Scientist: The target is the lactose/cellobiose-specific IIB subunit of a PTS system from Atopobiaceae.

Target sequence: MKKIDLFCSAGMSTSMLANKMQEVADAHGIQVKVEAFSSTAIDFQVEHDTPDCILLGPQVRFSFDDVNAKYGAKIPVGVIESADYGNLNGERVLKMAISLIKRGSTA

Starting minibinder: GLTEEEREEEFSEGARKYIEELFKKKSREELAELFAKLITEDDARFLKRKMPEYFDDEFIDLFLEAKRRRAAQ

The predicted pose of the binder on its target:
């Protein structure tokens, strides 16, 4: 079971996007767990329940360099595109996350 | 939490469409449990203003009951 963590504001859109991604994964038999967290929880989640992929929402994209420098050698980090976030495009975001996991795991 | 203005900015057409799809596919009791997991009480009150045909008084009561059950776990 691969773990995909979304980090953004604690707003309802992030939780809904995570839920849409989970629905898409379940419908296709993809063994992932998608959860949404506040961007302030990144260090805690990595330390206590390490994800296989870190996705940053567009509102916190300014943190990418710092998060990637800290964790990117072991955990792929991506930024959710603003259009996908605003449209709650769970399929595109899930595909991005799976692609990141596959590249990191096969390297 | 978000301010009301921040919720207005975050409330996209994608979010509205997803909520509409959920209400077509699931019972109100199932959705109350789902939303109790996904959103805060303030979010639900916001949605009552934006989508009153779905987040009516009866649904808010179901949602709050589900929130209380989750808090007791």
């Amino acid at each position: 079971m691969k773990k995909i963590d979304l980090f953004c504001s604690a707003g309802m859109s992030t939780s809904m996007l995570a839920n849409k991604m989970q629905e898409v994964a379940d419908a296709h038999g993809i063994q992932v767990k998608v959860e949404a967290f506040s961007s302030t929880a990144i260090d805690f989640q990595v330390e206590h329940d390490t994800p296989d992929c870190i996705l940053l929402g567009p509102q916190v994209r300014f943190s990418f360099d710092d998060v990637n420098a800290k964790y990117g050698a072991k955990i792929p980090v991506g930024v959710i595109e603003s259009a996908d976030y605003g449209n709650l495009n769970g399929e595109r975001v899930l595909k991005m996350a799976i692609s990141l996991i596959k590249r990191g795991s096969t390297a | 939490g978000l301010t009301e203005e921040e919720r207005e900015e975050e409330f996209s057409e994608g979010a509205r469409k997803y909520i509409e799809e959920l209400f077509k596919k699931k019972s109100r009791e199932e959705l109350a449990e789902l939303f109790a997991k996904l959103i805060t009480e303030d979010d639900a009150r916001f949605l009552k203003r934006k989508m009153p045909e779905y987040f009516d008084d009866e649904f808010i009561d179901l949602f709050l009951e589900a929130k209380r059950r989750r808090a007791a776990q």

Colleague: All structures and outcomes here are model predictions, untested by experiment.

Scientist: What does I19S do? The binder's Ile19, in helix 2, rests against target Met16.

Colleague: The mutant ranks lower than the starting design, which remains the template. Serine hardly reaches Met16, probably leaving that greasy side chain less covered.

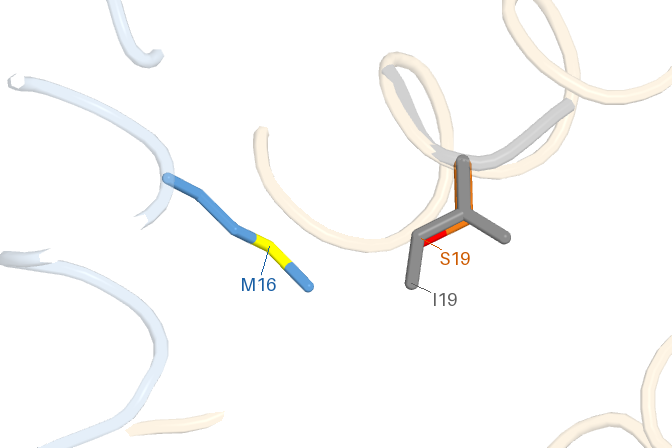
I19S beside Met16, with the old side chain gray, the new one orange and target residues blue. Here and below, any dashes link polar atoms that lie close in one sampled model; only those that persist from model to model count as bonds in the text.

Scientist: And L34H, L38S and I39M? In helix 3, Leu34 grazes target Asn19, while Leu38 packs against Ser15 and Asn19 and hydrogen-bonds to Ser15 through its backbone. Nearby Ile39 touches target Met12.

Colleague: The predicted effect is strongly negative, with no reliable pose. Losing leucine's bulk at 38 may contribute, but the replacements can't be separated.

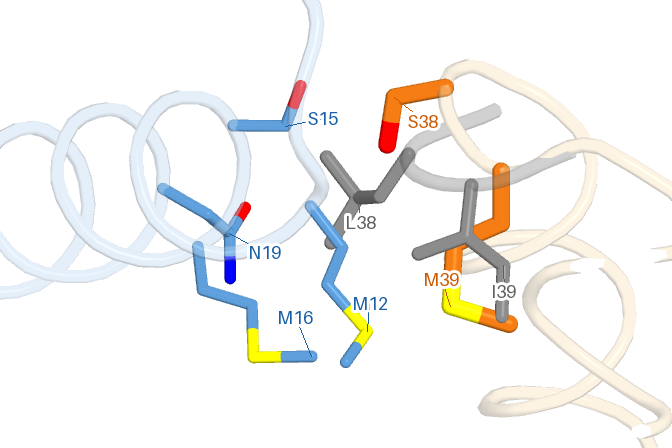
L38S and I39M, overlaid on the earlier pose, with target Met12, Ser15, Met16 and Asn19.

Scientist: What about Y18H, K37E and L38D? Tyr18, in helix 2, lies against target Met16, Lys20, Glu23 and Leu88, hydrogen-bonding to Asn19 and Glu23. Lys37 sits near a like charge, and Leu38 covers target Ser15 and Asn19.

Colleague: This ranks far lower and cannot be placed confidently. Shrinking Tyr18 and charging position 38 could outweigh any relief of repulsion.

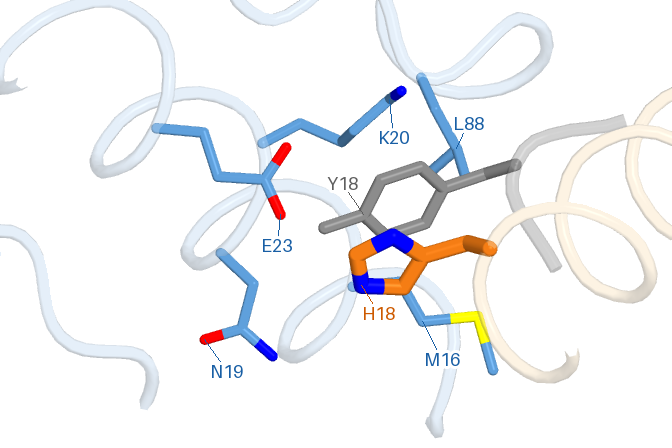
Y18H with target Met16, Asn19, Lys20, Glu23 and Leu88.

Scientist: Asp43, in helix 4, leans on target Met12. How does D43L fare?

Colleague: Predicted affinity decreases sharply, and no dependable pose emerges. Leucine should suit a methionine neighbor, so the contacts don't explain this.

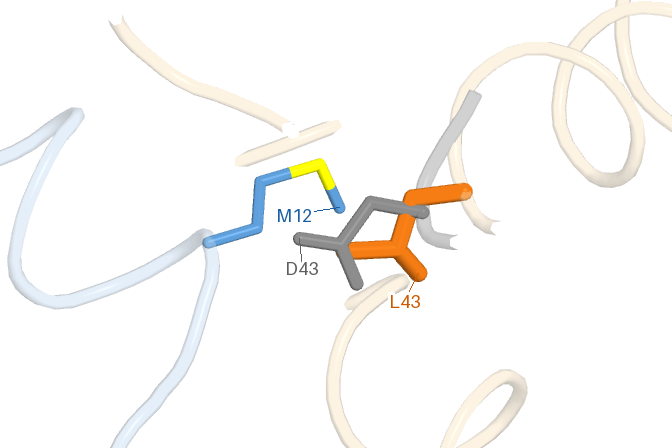
D43L beside target Met12.

Scientist: Ala15, in helix 2, only brushes target Ser13, Met16, Gly86 and Leu88. What happens with A15V?

Colleague: It is expected to be a stronger binder and becomes the template. Valine packs against Ser13, Met16 and Leu88, apparently filling a mostly hydrophobic gap. The binder's Gly14 also gains a backbone-to-backbone hydrogen bond with Gly86, while its Phe11 and Phe35 reach Met12 and Met16, respectively.

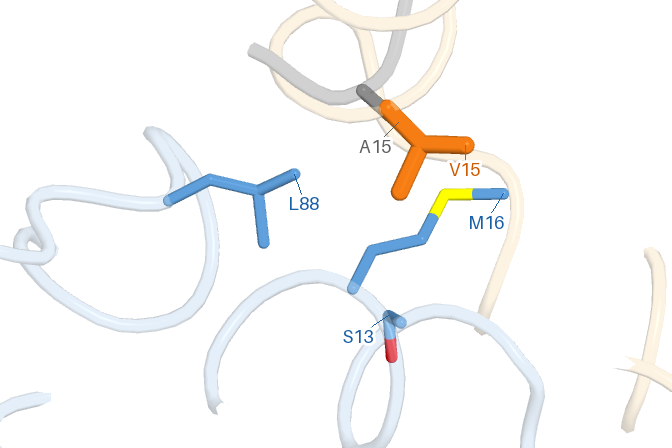
A15V with target Ser13, Met16 and Leu88.

Scientist: Then V15L, E21D and K50E? Val15 occupies that gap, while Glu21 and Lys50 have no lasting target contact.

Colleague: The mutant ranks lower. Leucine trades target Ser13 for Met12, and the binder's Gly14 loses its bond. Leucine's shape may fit less well, though the other replacements could matter.

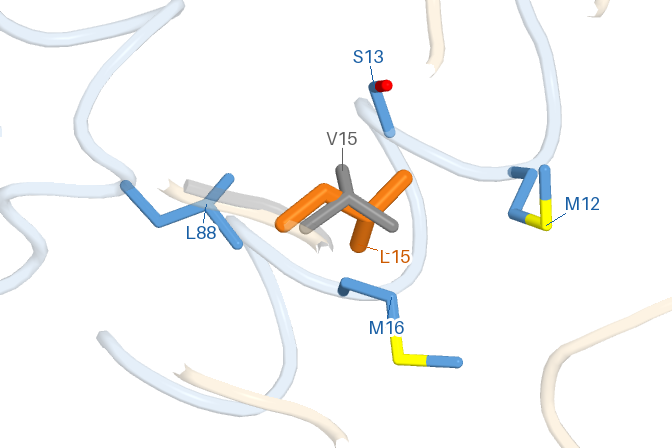
V15L with target Met12, Ser13, Met16 and Leu88.

Scientist: How about L2M, F11G and L38M? Leu2 skims target Ser9, Ala10 and Gly11, loop residue Phe11 touches Met12, and Leu38 rests on Ser15 and Asn19.

Colleague: A much weaker binder is expected. Methionine at 38 adds target Met16 but loses the backbone bond, Phe11's packing disappears, and the binder's Ser12 releases Gly86. Glycine may loosen that loop.

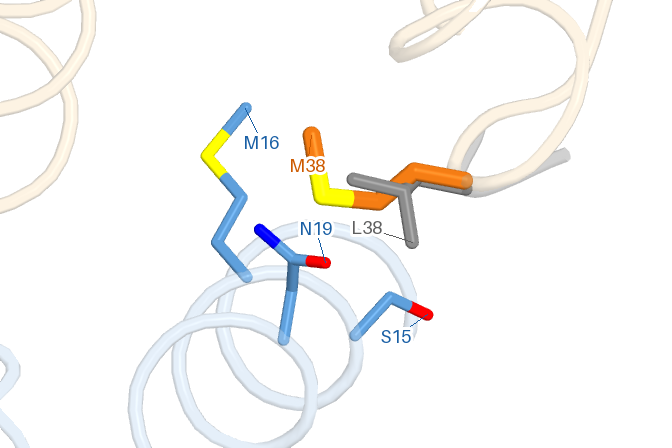
L38M with target Ser15, Met16 and Asn19.

Scientist: And L2Y, S12N and V15M? Leu2 makes only glancing contact, Ser12 packs on target Gly86 and hydrogen-bonds to its backbone, and Val15 meets Ser13, Met16 and Leu88.

Colleague: Predicted affinity is essentially unchanged, so the template stays. Asparagine preserves the Gly86 bond, tyrosine reaches target Gly11, and methionine adds Met12. These gains may offset losses such as the binder's Gly14 bond.

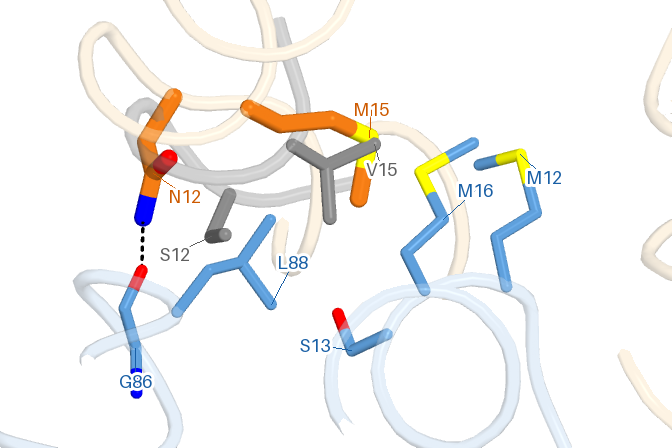
V15M and S12N with target Met12, Ser13, Met16, Gly86 and Leu88.

Scientist: What of E9A, K24A and F59I? Glu9, in helix 1, grazes target Gln59. Lys24 and Phe59, in helices 2 and 5, make no steady target contact.

Colleague: The predicted effect is positive, and all three enter the template. None of the new residues holds the target, and the binder's Phe35 and Ile39 lose their methionine contacts, so the interface offers no explanation. Alanine might stabilize the helices.

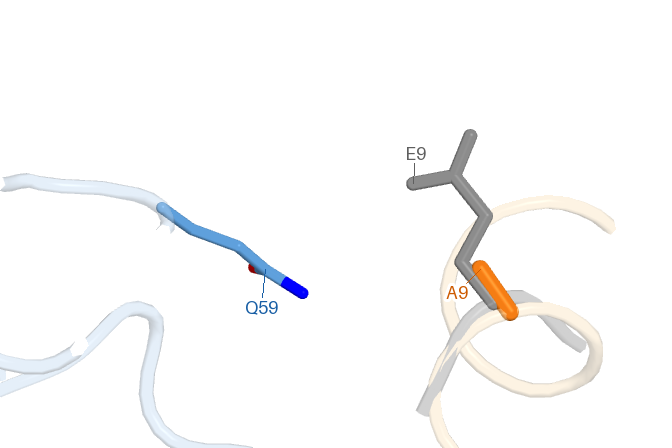
E9A near target Gln59.

Scientist: What follows from E13H, V15Y and L38T? Glu13 brushes target Gly86, Val15 nestles beside Met16 and Leu88, and Leu38 covers Ser15 and Asn19.

Colleague: The mutant ranks much lower, without a trustworthy pose. Tyrosine may overfill the gap, or threonine may be too short to stand in for leucine.

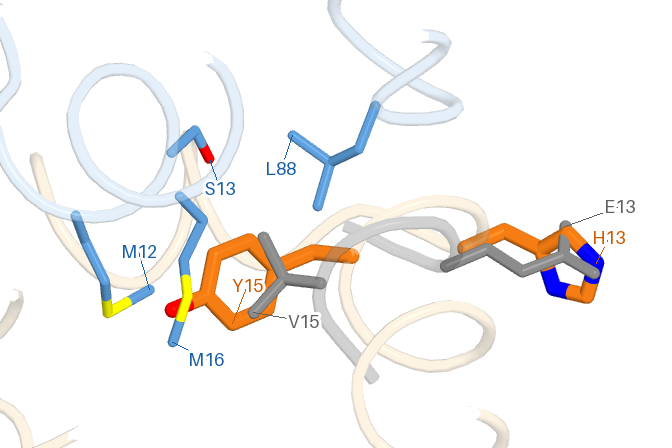
V15Y and E13H with target Met12, Ser13, Met16 and Leu88.

Scientist: Thr40 sits in a loop with no persistent target contact. Does T40S matter?

Colleague: It ranks about level, and the template keeps threonine. Serine makes no steady contact either, so the missing methyl probably matters little.

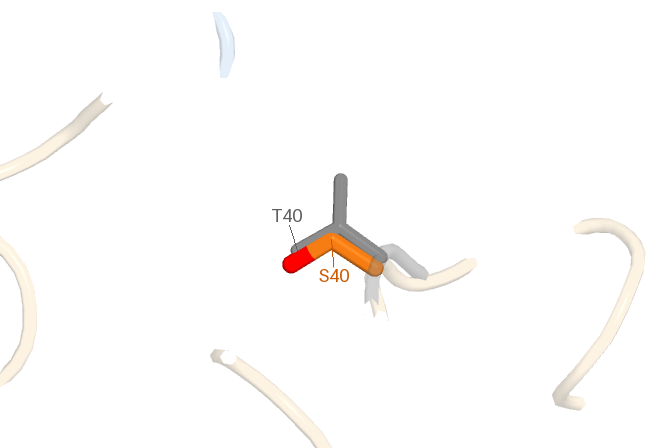
T40S, with no target residue close enough to draw.

Scientist: And E10Y, S12D and V15M? Glu10, in helix 1, now touches target Gly11 and hydrogen-bonds to Ser13, Gln59 and Tyr85. Ser12 holds Gly86, and Val15 contacts Ser13, Met16 and Leu88.

Colleague: Predicted affinity decreases steeply. Tyrosine merely packs on Gln59, aspartate barely reaches Gly86, and methionine meets only Met12 and Ser13. The lost hydrogen bonds likely outweigh a new salt bridge from the binder's Lys25 to target Glu23.

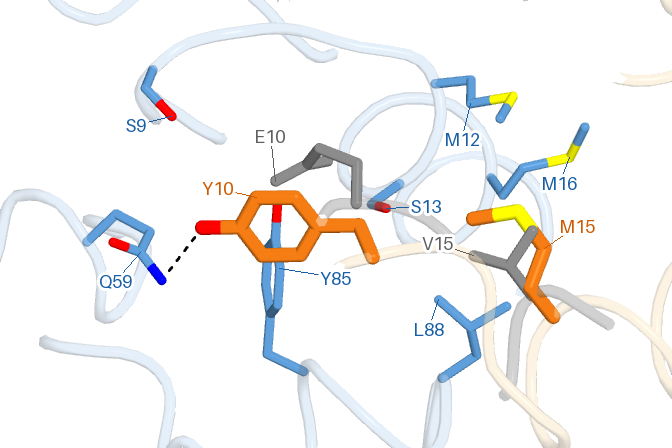
E10Y and V15M with target Ser9, Met12, Ser13, Met16, Gln59, Tyr85 and Leu88.

Scientist: What about Y18H alone? Tyr18 packs on target Met16, Lys20 and Leu88 and hydrogen-bonds to Asn19 and Glu23.

Colleague: The predicted effect is large and negative. Histidine keeps the packing but loses those bonds, and the binder's grip on Gly86 loosens. It is probably too short to reach where tyrosine's hydroxyl does.

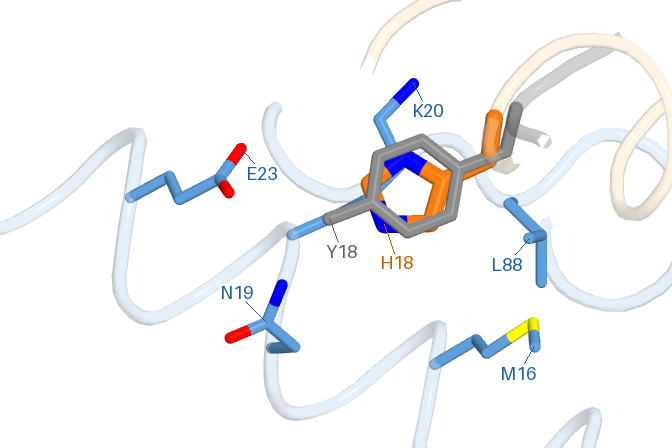
Y18H among target Met16, Asn19, Lys20, Glu23 and Leu88.

Scientist: And E10H, where glutamate bonds to target Ser13, Gln59 and Tyr85?

Colleague: It is expected to be a weaker binder. Histidine retains the Gln59 bond and its own backbone's bond to Ser13, but loses the rest. A flexible carboxylate seems better at accepting hydrogen bonds from several directions.

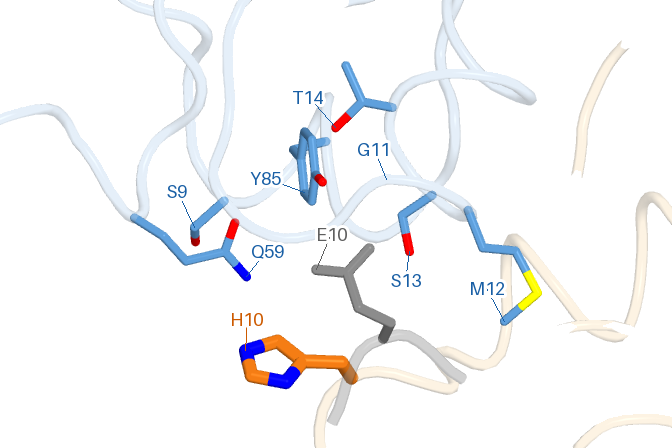
E10H with target Ser9, Gly11, Met12, Ser13, Thr14, Gln59 and Tyr85.

Scientist: How do L2Y, Y18W and L34Y fare? Leu2 skims target Ser9 through Gly11, Tyr18 bonds to Asn19 and Glu23, and Leu34 grazes Asn19.

Colleague: They rank far lower. Tyr2 packs on Ala10 and Gly11. Tryptophan keeps Tyr18's packing, while Tyr34 takes over the bonds to Asn19 and Glu23. Yet the binder's Gly14 and Glu10 lose bonds to Gly86 and Gln59, respectively, suggesting the larger rings shift its seating.

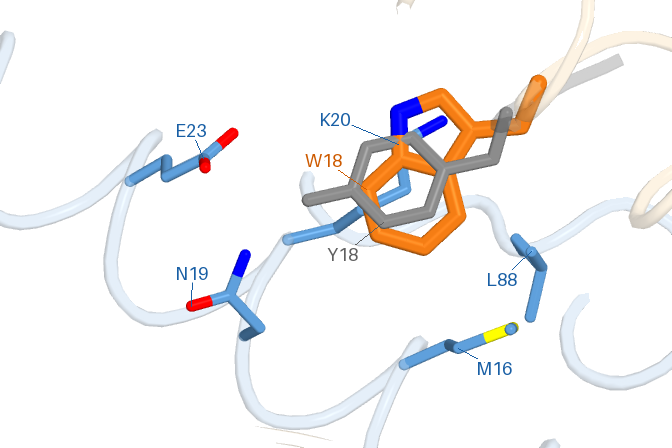
Y18W with target Met16, Asn19, Lys20, Glu23 and Leu88.

Scientist: And S12D, V15M and A72L? Ser12 bonds to target Gly86, Val15 touches Ser13, Met16 and Leu88, and Ala72, in helix 5, has no steady target contact.

Colleague: Predicted affinity decreases greatly. Aspartate loses the Gly86 bond, methionine swaps target Leu88 for Met12, and the binder's Glu10 releases Ser13. Since V15M was tolerated alongside S12N, I suspect aspartate, which cannot donate a side-chain hydrogen bond to a backbone carbonyl. No mutant isolates it, though.

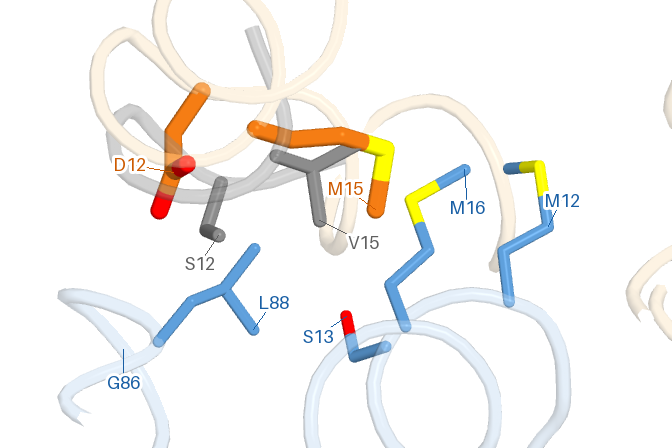
V15M and S12D with target Met12, Ser13, Met16, Gly86 and Leu88.

Scientist: Which design ranks highest overall?

Colleague: The template carrying E9A, A15V, K24A and F59I ranks far above the start, with a confidently predicted interface.

Its sequence: GLTEEEREAEFSEGVRKYIEELFAKKSREELAELFAKLITEDDARFLKRKMPEYFDDEIIDLFLEAKRRRAAQ

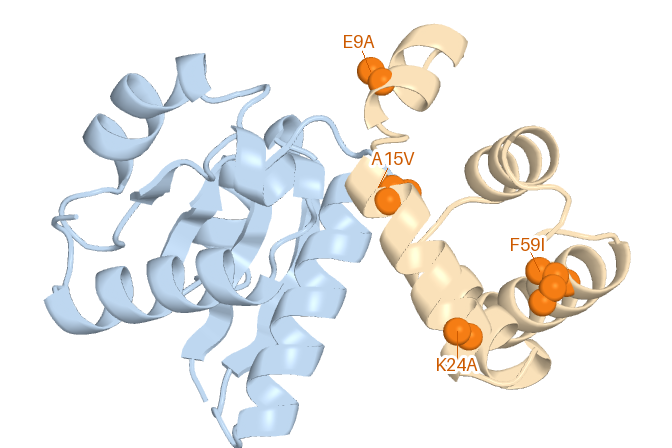
The final complex, with the target pale blue, the binder pale orange and changed side chains as orange spheres.

Scientist: So what does this target want from a binder?

Colleague: The predictions favor hydrophobic cover for its Met12, Met16 and Leu88. On the binder, that means compact valine at 15, isoleucine at 19, and Phe46 and Leu47 against Met12. Leu38 covers target Ser15 and Asn19, although it was never replaced alone.

They also favor well-placed hydrogen bonds: glutamate at 10 for target Ser13, Gln59 and Tyr85, tyrosine at 18 for Asn19 and Glu23, and a neutral donor at 12 plus Gly14's backbone for Gly86.

They argue against rings at 10, histidine at 18, serine at 19 and leucine at 43. Less certainly, because other replacements came along, they disfavor aspartate at 12, leucine or tyrosine at 15, tryptophan at 18 and small polar residues at 38.